Interviewer: The target is a DUF4087 domain-containing protein from Roseibium: MDGNWKIFRAAGLSVFLTGALGSGWAAAAETRCGWIQNPTPGNWWFTDADETWTIRTQGTPWEPLGMDRIGDISAGDYRKSNGNYGYGCACAEADTSIYEGEPYITAIHSFTQIPLSRCDSDPALAQ

The starting design is an 83-residue minibinder: MLYRYLKERLEDVTVIVEEDDEEYGTIVVIRKDGRGRVAFQVNPDGEIIISPLLYTKKVKYPAKSPEDLAEFLVKEFRKLIRR

Here is the predicted structure of the unmutated complex.
Amino acid sequence: MDGNWKIFRAAGLSVFLTGALGSGWAAAAETRCGWIQNPTPGNWWFTDADETWTIRTQGTPWEPLGMDRIGDISAGDYRKSNGNYGYGCACAEADTSIYEGEPYITAIHSFTQIPLSRCDSDPALAQ
Amino acid sequence: MLYRYLKERLEDVTVIVEEDDEEYGTIVVIRKDGRGRVAFQVNPDGEIIISPLLYTKKVKYPAKSPEDLAEFLVKEFRKLIRR
């Protein structure tokens, strides 16, 4: 721990190899499309082709960064399953983690509710 | 209590039990890797809202004990996941 002189090494390795050449950046962010589910108050899941991700559950002090980007899914194309609660279809750019064996969404960077037909017609999302 | 009873009766599952105050009930999530998950909201009046994925099913099951509740939830979980 010889001081801060060595910390500046990250500044000199600019590989400007846009060798991915126009695509290795934002399009490579994990965009996931699937069912956005709010079947009961305070309980939220997102199901894509890979997993049913927990967004949050009632009684926990934790929720993902950007949770407010989801908005009111009942205002979009939406299917009621429990009174005014239910589910929609969406695409989101999100960070994920596995914590104690449970898959979680830890951050939501963007969220777009889309027509239910997009999820209804996707065989990877069939129930 | 409920968590332990559920884990004792199920193999290769992940279980979440989130107890709320007396007004909002208890959420129970049971997941079996590669098979899916089922969420249960157990309300104080004995209503249980069962949510396998997209649809919900409501039943009235005023359990007599946490063990009785666990046995009911396990039965429902096995029925729904065996698909």

What is the site like?

Designer: The target's strands present aromatic W35, W45 and Y87 and acidic E102, while its loops add polar T40, Q58 and N82 and acidic E51. Every structure and outcome here is computed, not measured.

Interviewer: The first variant combines R31→H, S51→W and L53→V. Binder R31 forms salt bridges with target E51 and E102, S51 touches P39, and L53 touches T47 and Q127. What happens to the bound state?

Designer: It is predicted to be destabilised, with no reliable pose. Histidine, shorter and mostly neutral, may forfeit the salt bridges, but any of the three could be responsible.

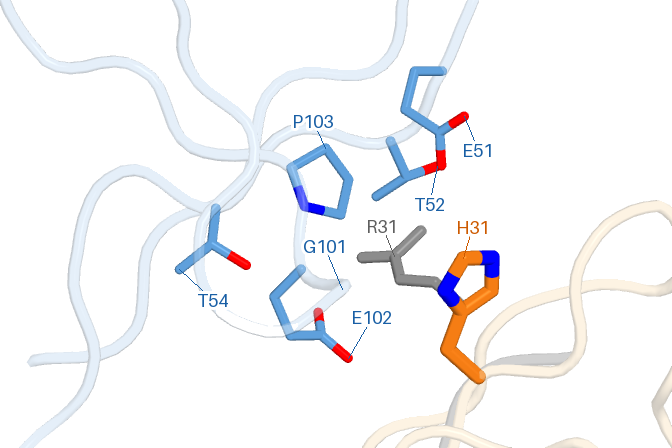
R31→H overlaid on the earlier pose near target E51 and E102, with the old side chain gray, the new one orange and target residues blue. Here and below, any dashes link polar atoms that lie close in one sampled model; the text counts only contacts that most of the models share.

Interviewer: The binder's loop residue L54 nestles against target W35, Q37, Y87 and Q127. Would L54→W make the binder better?

Designer: Probably not; it looks worse, and its placement is uncertain. Tryptophan may be too bulky for the space leucine fills.

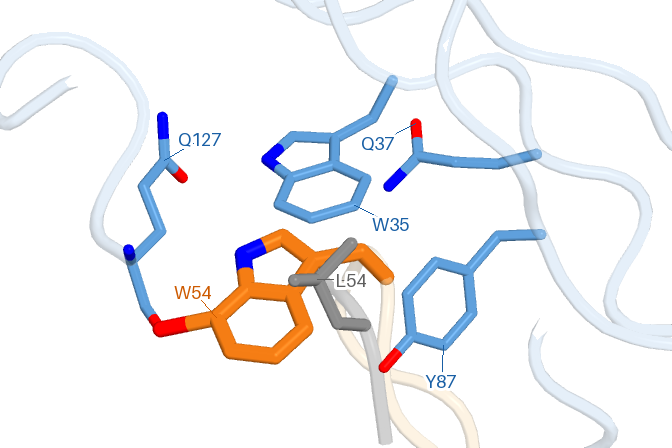
L54→W beside target W35, Q37, Y87 and Q127.

Interviewer: Binder E18 and D20 only graze the target's loop around Q58, while R37 hydrogen-bonds to Q37 and lies against W45 and T52. Is the binder improved by E18→D, D20→A and R37→K?

Designer: It appears not; predicted binding worsens and no clear pose emerges. Lysine keeps the charge but lacks arginine's flat end, which may suit tryptophan, though that mutation isn't isolated.

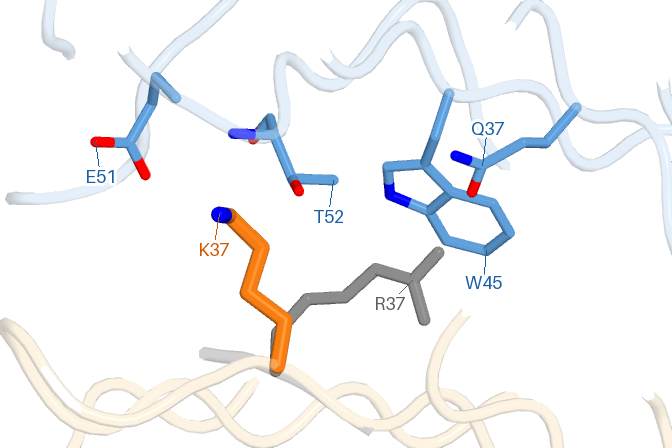
R37→K overlaid on the earlier pose near target Q37, W45 and T52.

Interviewer: In the binder's loops, G34 has no steady contact, while T56 touches target S81 and N82 and hydrogen-bonds to S81's backbone. Are G34→A and T56→V likely to reinforce the interaction?

Designer: Yes, likely reinforced, so this becomes the baseline, the design to beat. A34 meets target E51 and V56 keeps N82, although binder R31 loses its bonds to E102 and T52. Added nonpolar contact may help, from either mutation.

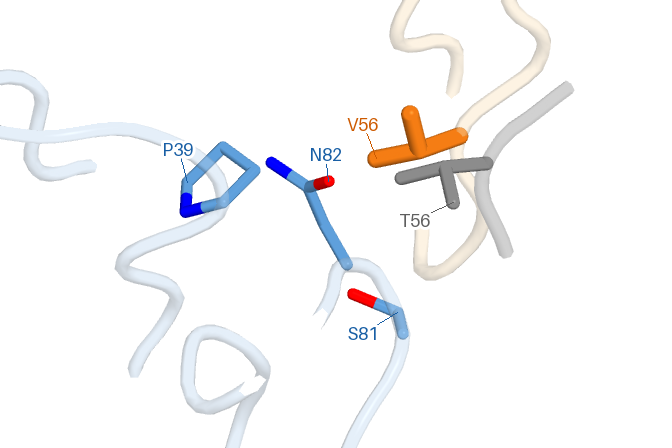
T56→V beside target S81 and N82.

Interviewer: Binder K58, on a strand, hydrogen-bonds to target N82. Would the K58→H variant outcompete the baseline?

Designer: No, it is predicted to lose heavily, with no dependable pose. Histidine may fall short of N82.

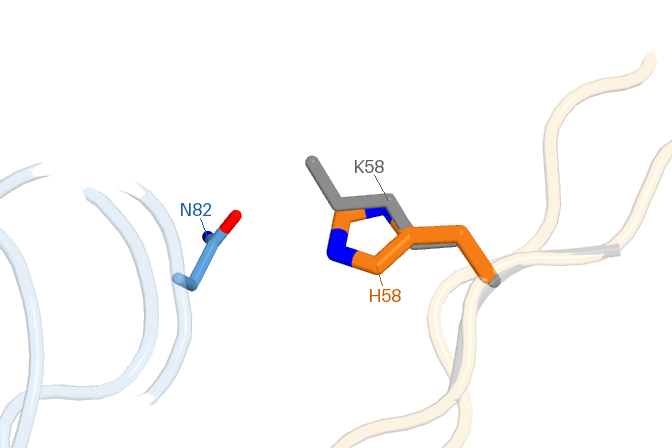
K58→H overlaid on the earlier pose near target N82.

Interviewer: Binder D20 now just brushes target G59. How does D20→G affect the bound state?

Designer: It is stabilised in the prediction, and we keep the mutation. Glycine makes no steady contact, but binder T14 and R31 gain a hydrogen bond and a salt bridge, respectively, to target E102. Perhaps a more flexible loop lets the strands settle.

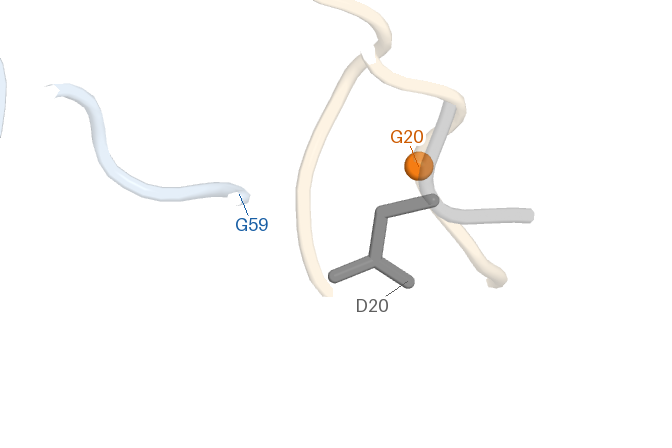
D20→G near target G59.

Interviewer: Binder E18 hydrogen-bonds to target T57, R37 rests on W45 and T52, and L53 on T52 and Q127. Would E18→V, R37→A and L53→S make a better binder?

Designer: Probably not; it looks far worse, without a trustworthy pose. All three side chains shrink, plausibly removing a hydrogen bond and much packing at once.

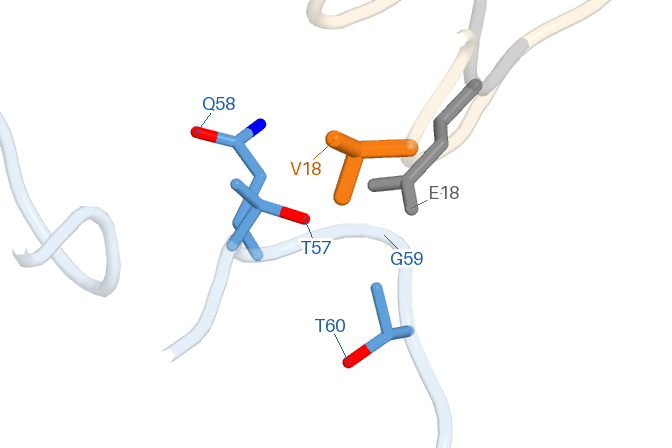
E18→V overlaid on the earlier pose near target T57, Q58 and G59.

Interviewer: Binder R31 pairs with target E51 and E102, L53 touches T52 and Q127, and L54 sits against W35 and Y87. Do R31→F, L53→F and L54→P improve things?

Designer: It appears not; predicted binding worsens sharply and the pose is unresolved. Phenylalanine cannot form salt bridges and proline may distort the loop, but the effects are inseparable.

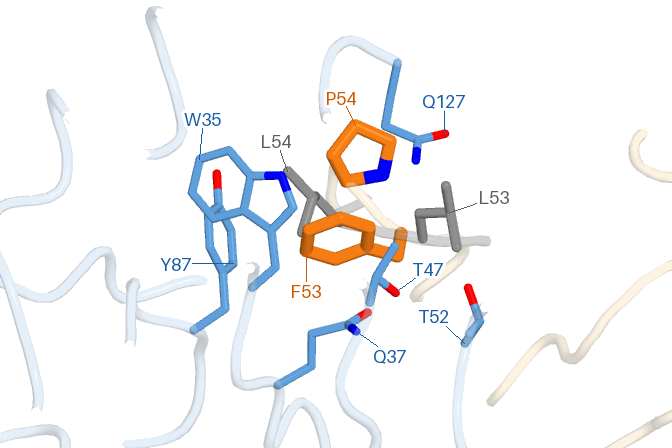
L53→F and L54→P near target W35, T52, Y87 and Q127.

Interviewer: Binder I27, on the second strand, contacts target T57 and Q58. Is I27→S likely to reinforce the interaction?

Designer: No, likely undermined. Serine has no steady contact, and binder E18 loses its hydrogen bond to target T57. A small polar residue probably leaves a gap.

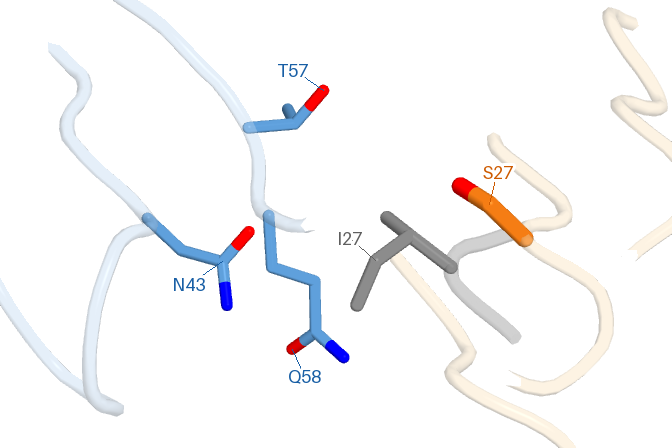
I27→S near target T57 and Q58.

Interviewer: From that same isoleucine against target T57 and Q58, would I27→L outcompete the baseline?

Designer: Yes, the prediction says it would, making it the new baseline. Leucine keeps both contacts and reaches target W45, while binder E18 gains a hydrogen bond to G59's backbone. Branching farther from the backbone seems to fit better, despite losses elsewhere, including binder R31's bridge to E102.

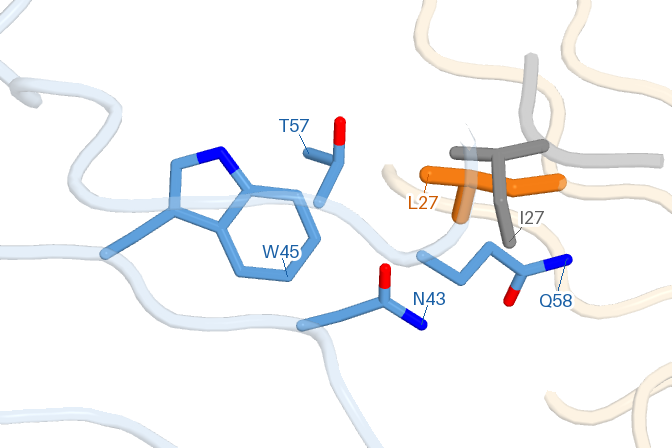
I27→L beside target W45, T57 and Q58.

Interviewer: Binder E18 now hydrogen-bonds to target T57 and the G59 backbone. What does E18→F do to the bound state?

Designer: It is strongly destabilised in the model, with no convincing pose. A bulky nonpolar ring cannot make those bonds, which probably explains it.

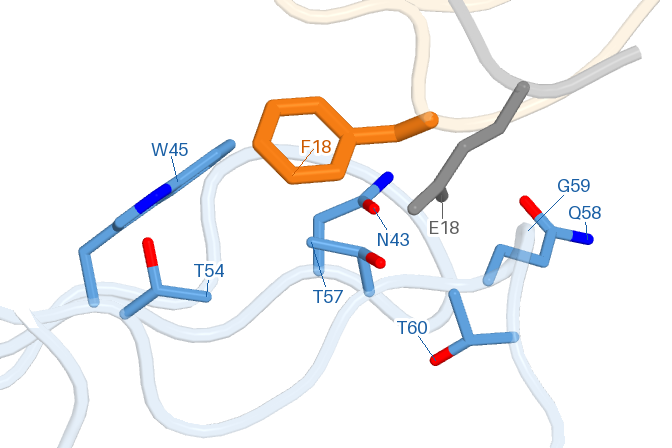
E18→F near target T57, Q58 and G59.

Interviewer: Binder V29, also on the second strand, scarcely reaches target W45. Would V29→K make the binder better?

Designer: Probably not; it looks worse. Lysine touches target T57 but forms no salt bridge, while binder L27 loses W45 and T14 loses E102. An unpaired charge may disturb its neighbours.

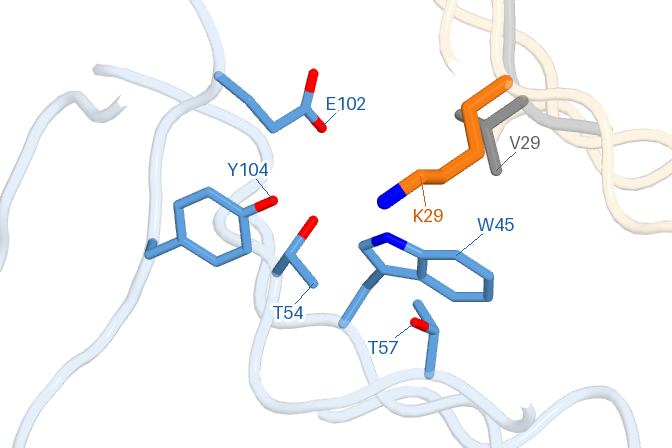
V29→K near target W45, T57 and E102.

Interviewer: Now V29→K comes with Q41→E and S51→I. Binder V29 grazes target W45, Q41 hydrogen-bonds to T40, N43 and Q58, and S51 skims P39. Is the binder improved?

Designer: It appears so in the prediction, and all three carry forward. K29 now forms a salt bridge with target E102, E41 keeps the bonds to T40 and N43, and I51 packs against P39. Since lysine alone fares worse, the gain presumably needs one or both companions.

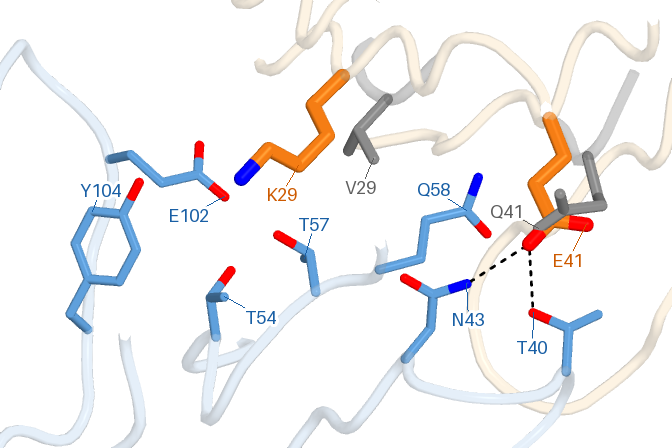
Q41→E and V29→K near target T40, N43, Q58 and E102.

Interviewer: Binder K29 pairs with target E102, R35 hydrogen-bonds to the backbone of D48 and A124, and L53 lightly touches Q37, T47 and T52. Are K29→R, R35→G and L53→Y likely to reinforce the interaction?

Designer: Yes, likely reinforced, and this becomes the baseline. R29 keeps E102, lies against target W45 and hydrogen-bonds to Y104. Y53 contacts target W35, T47, L125 and Q127, with hydrogen bonds to Q37 and L125. G35 has no steady contact. The larger side chains probably fill spare room, though no mutation can take sole credit.

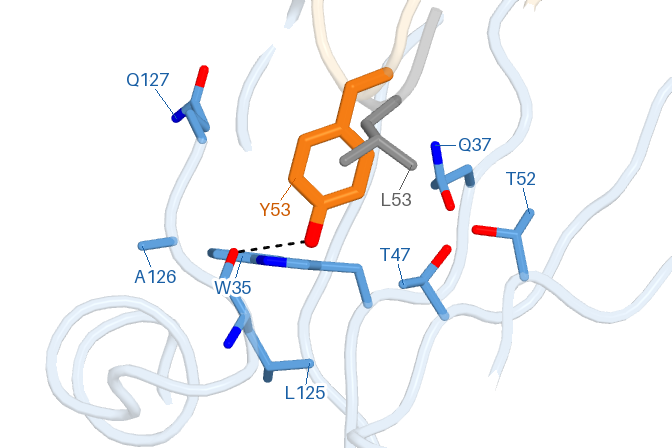
L53→Y beside target W35, T47, L125 and Q127.

Interviewer: Binder G25 hydrogen-bonds through its backbone to target Q58, and L54 contacts W35, Q37, Y87 and Q127. Would G25→E with L54→R outcompete the baseline?

Designer: No, it is expected to lose badly. E25 keeps the backbone bond. R54 retains target W35 and Y87 and gains a backbone bond to S81, but loses Q37 and Q127, while binder Y53 loses W35 and L125. Arginine may unsettle that loop, though glutamate could also contribute.

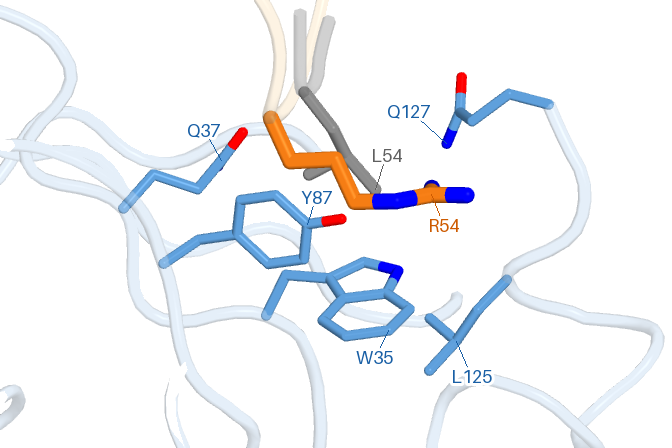
L54→R beside target W35, Q37, Y87 and Q127.

Interviewer: Binder G25 bonds to target Q58, R29 engages W45, E102 and Y104, and I51 covers P39. How do G25→N, R29→H and I51→W affect the bound state?

Designer: It is predicted to be greatly destabilised, leaving the pose uncertain. Histidine probably loses the salt bridge, and tryptophan may crowd P39, but neither is tested alone.

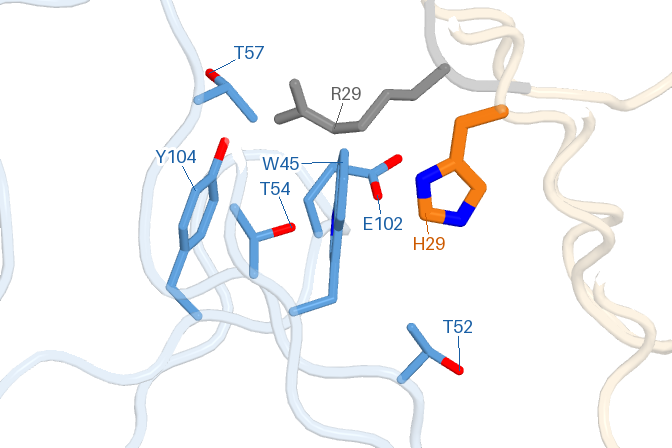
R29→H near target W45, E102 and Y104.

Interviewer: Which design comes out best overall?

Designer: The baseline carrying D20→G, I27→L, V29→R, G34→A, R35→G, Q41→E, S51→I, L53→Y and T56→V. It has a confidently modelled interface and is predicted to bind far better than the start: MLYRYLKERLEDVTVIVEEGDEEYGTLVRIRKDAGGRVAFEVNPDGEIIIIPYLYVKKVKYPAKSPEDLAEFLVKEFRKLIRR

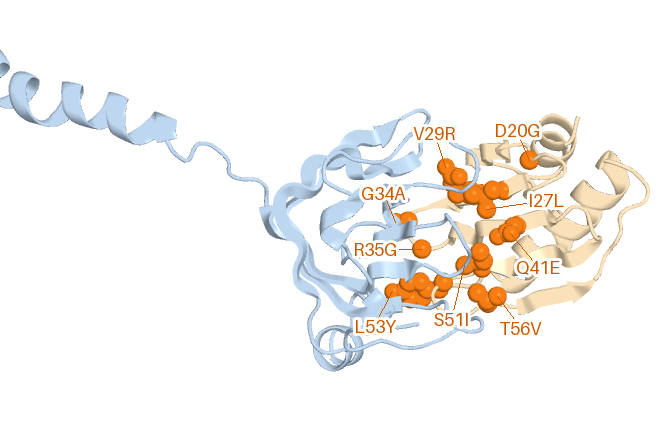
The final complex, with the target pale blue, the binder pale orange and side chains that differ from the start as orange spheres.

Interviewer: What does this target want from a binder?

Designer: The predictions favor nonpolar packing bordered by well-paired polar groups. Binder L27, R29, R37 and A39 cover target W45, with R29 and R31 pairing with E102 and R31 also with E51. Binder Y53 and L54 cover the patch around target W35, and I51 covers P39. At the edges, binder E18, E41 and K58 hydrogen-bond to target T57, T40 and N82, and flexible glycine suits loop position 20.

The clearest things to avoid, each seen alone, are binder F18, S27, W54, H58 and a lysine at 29 with no acidic partner. Replacing binder G25, R31 or R37 also looks unfavorable, though that evidence comes only from combined mutations.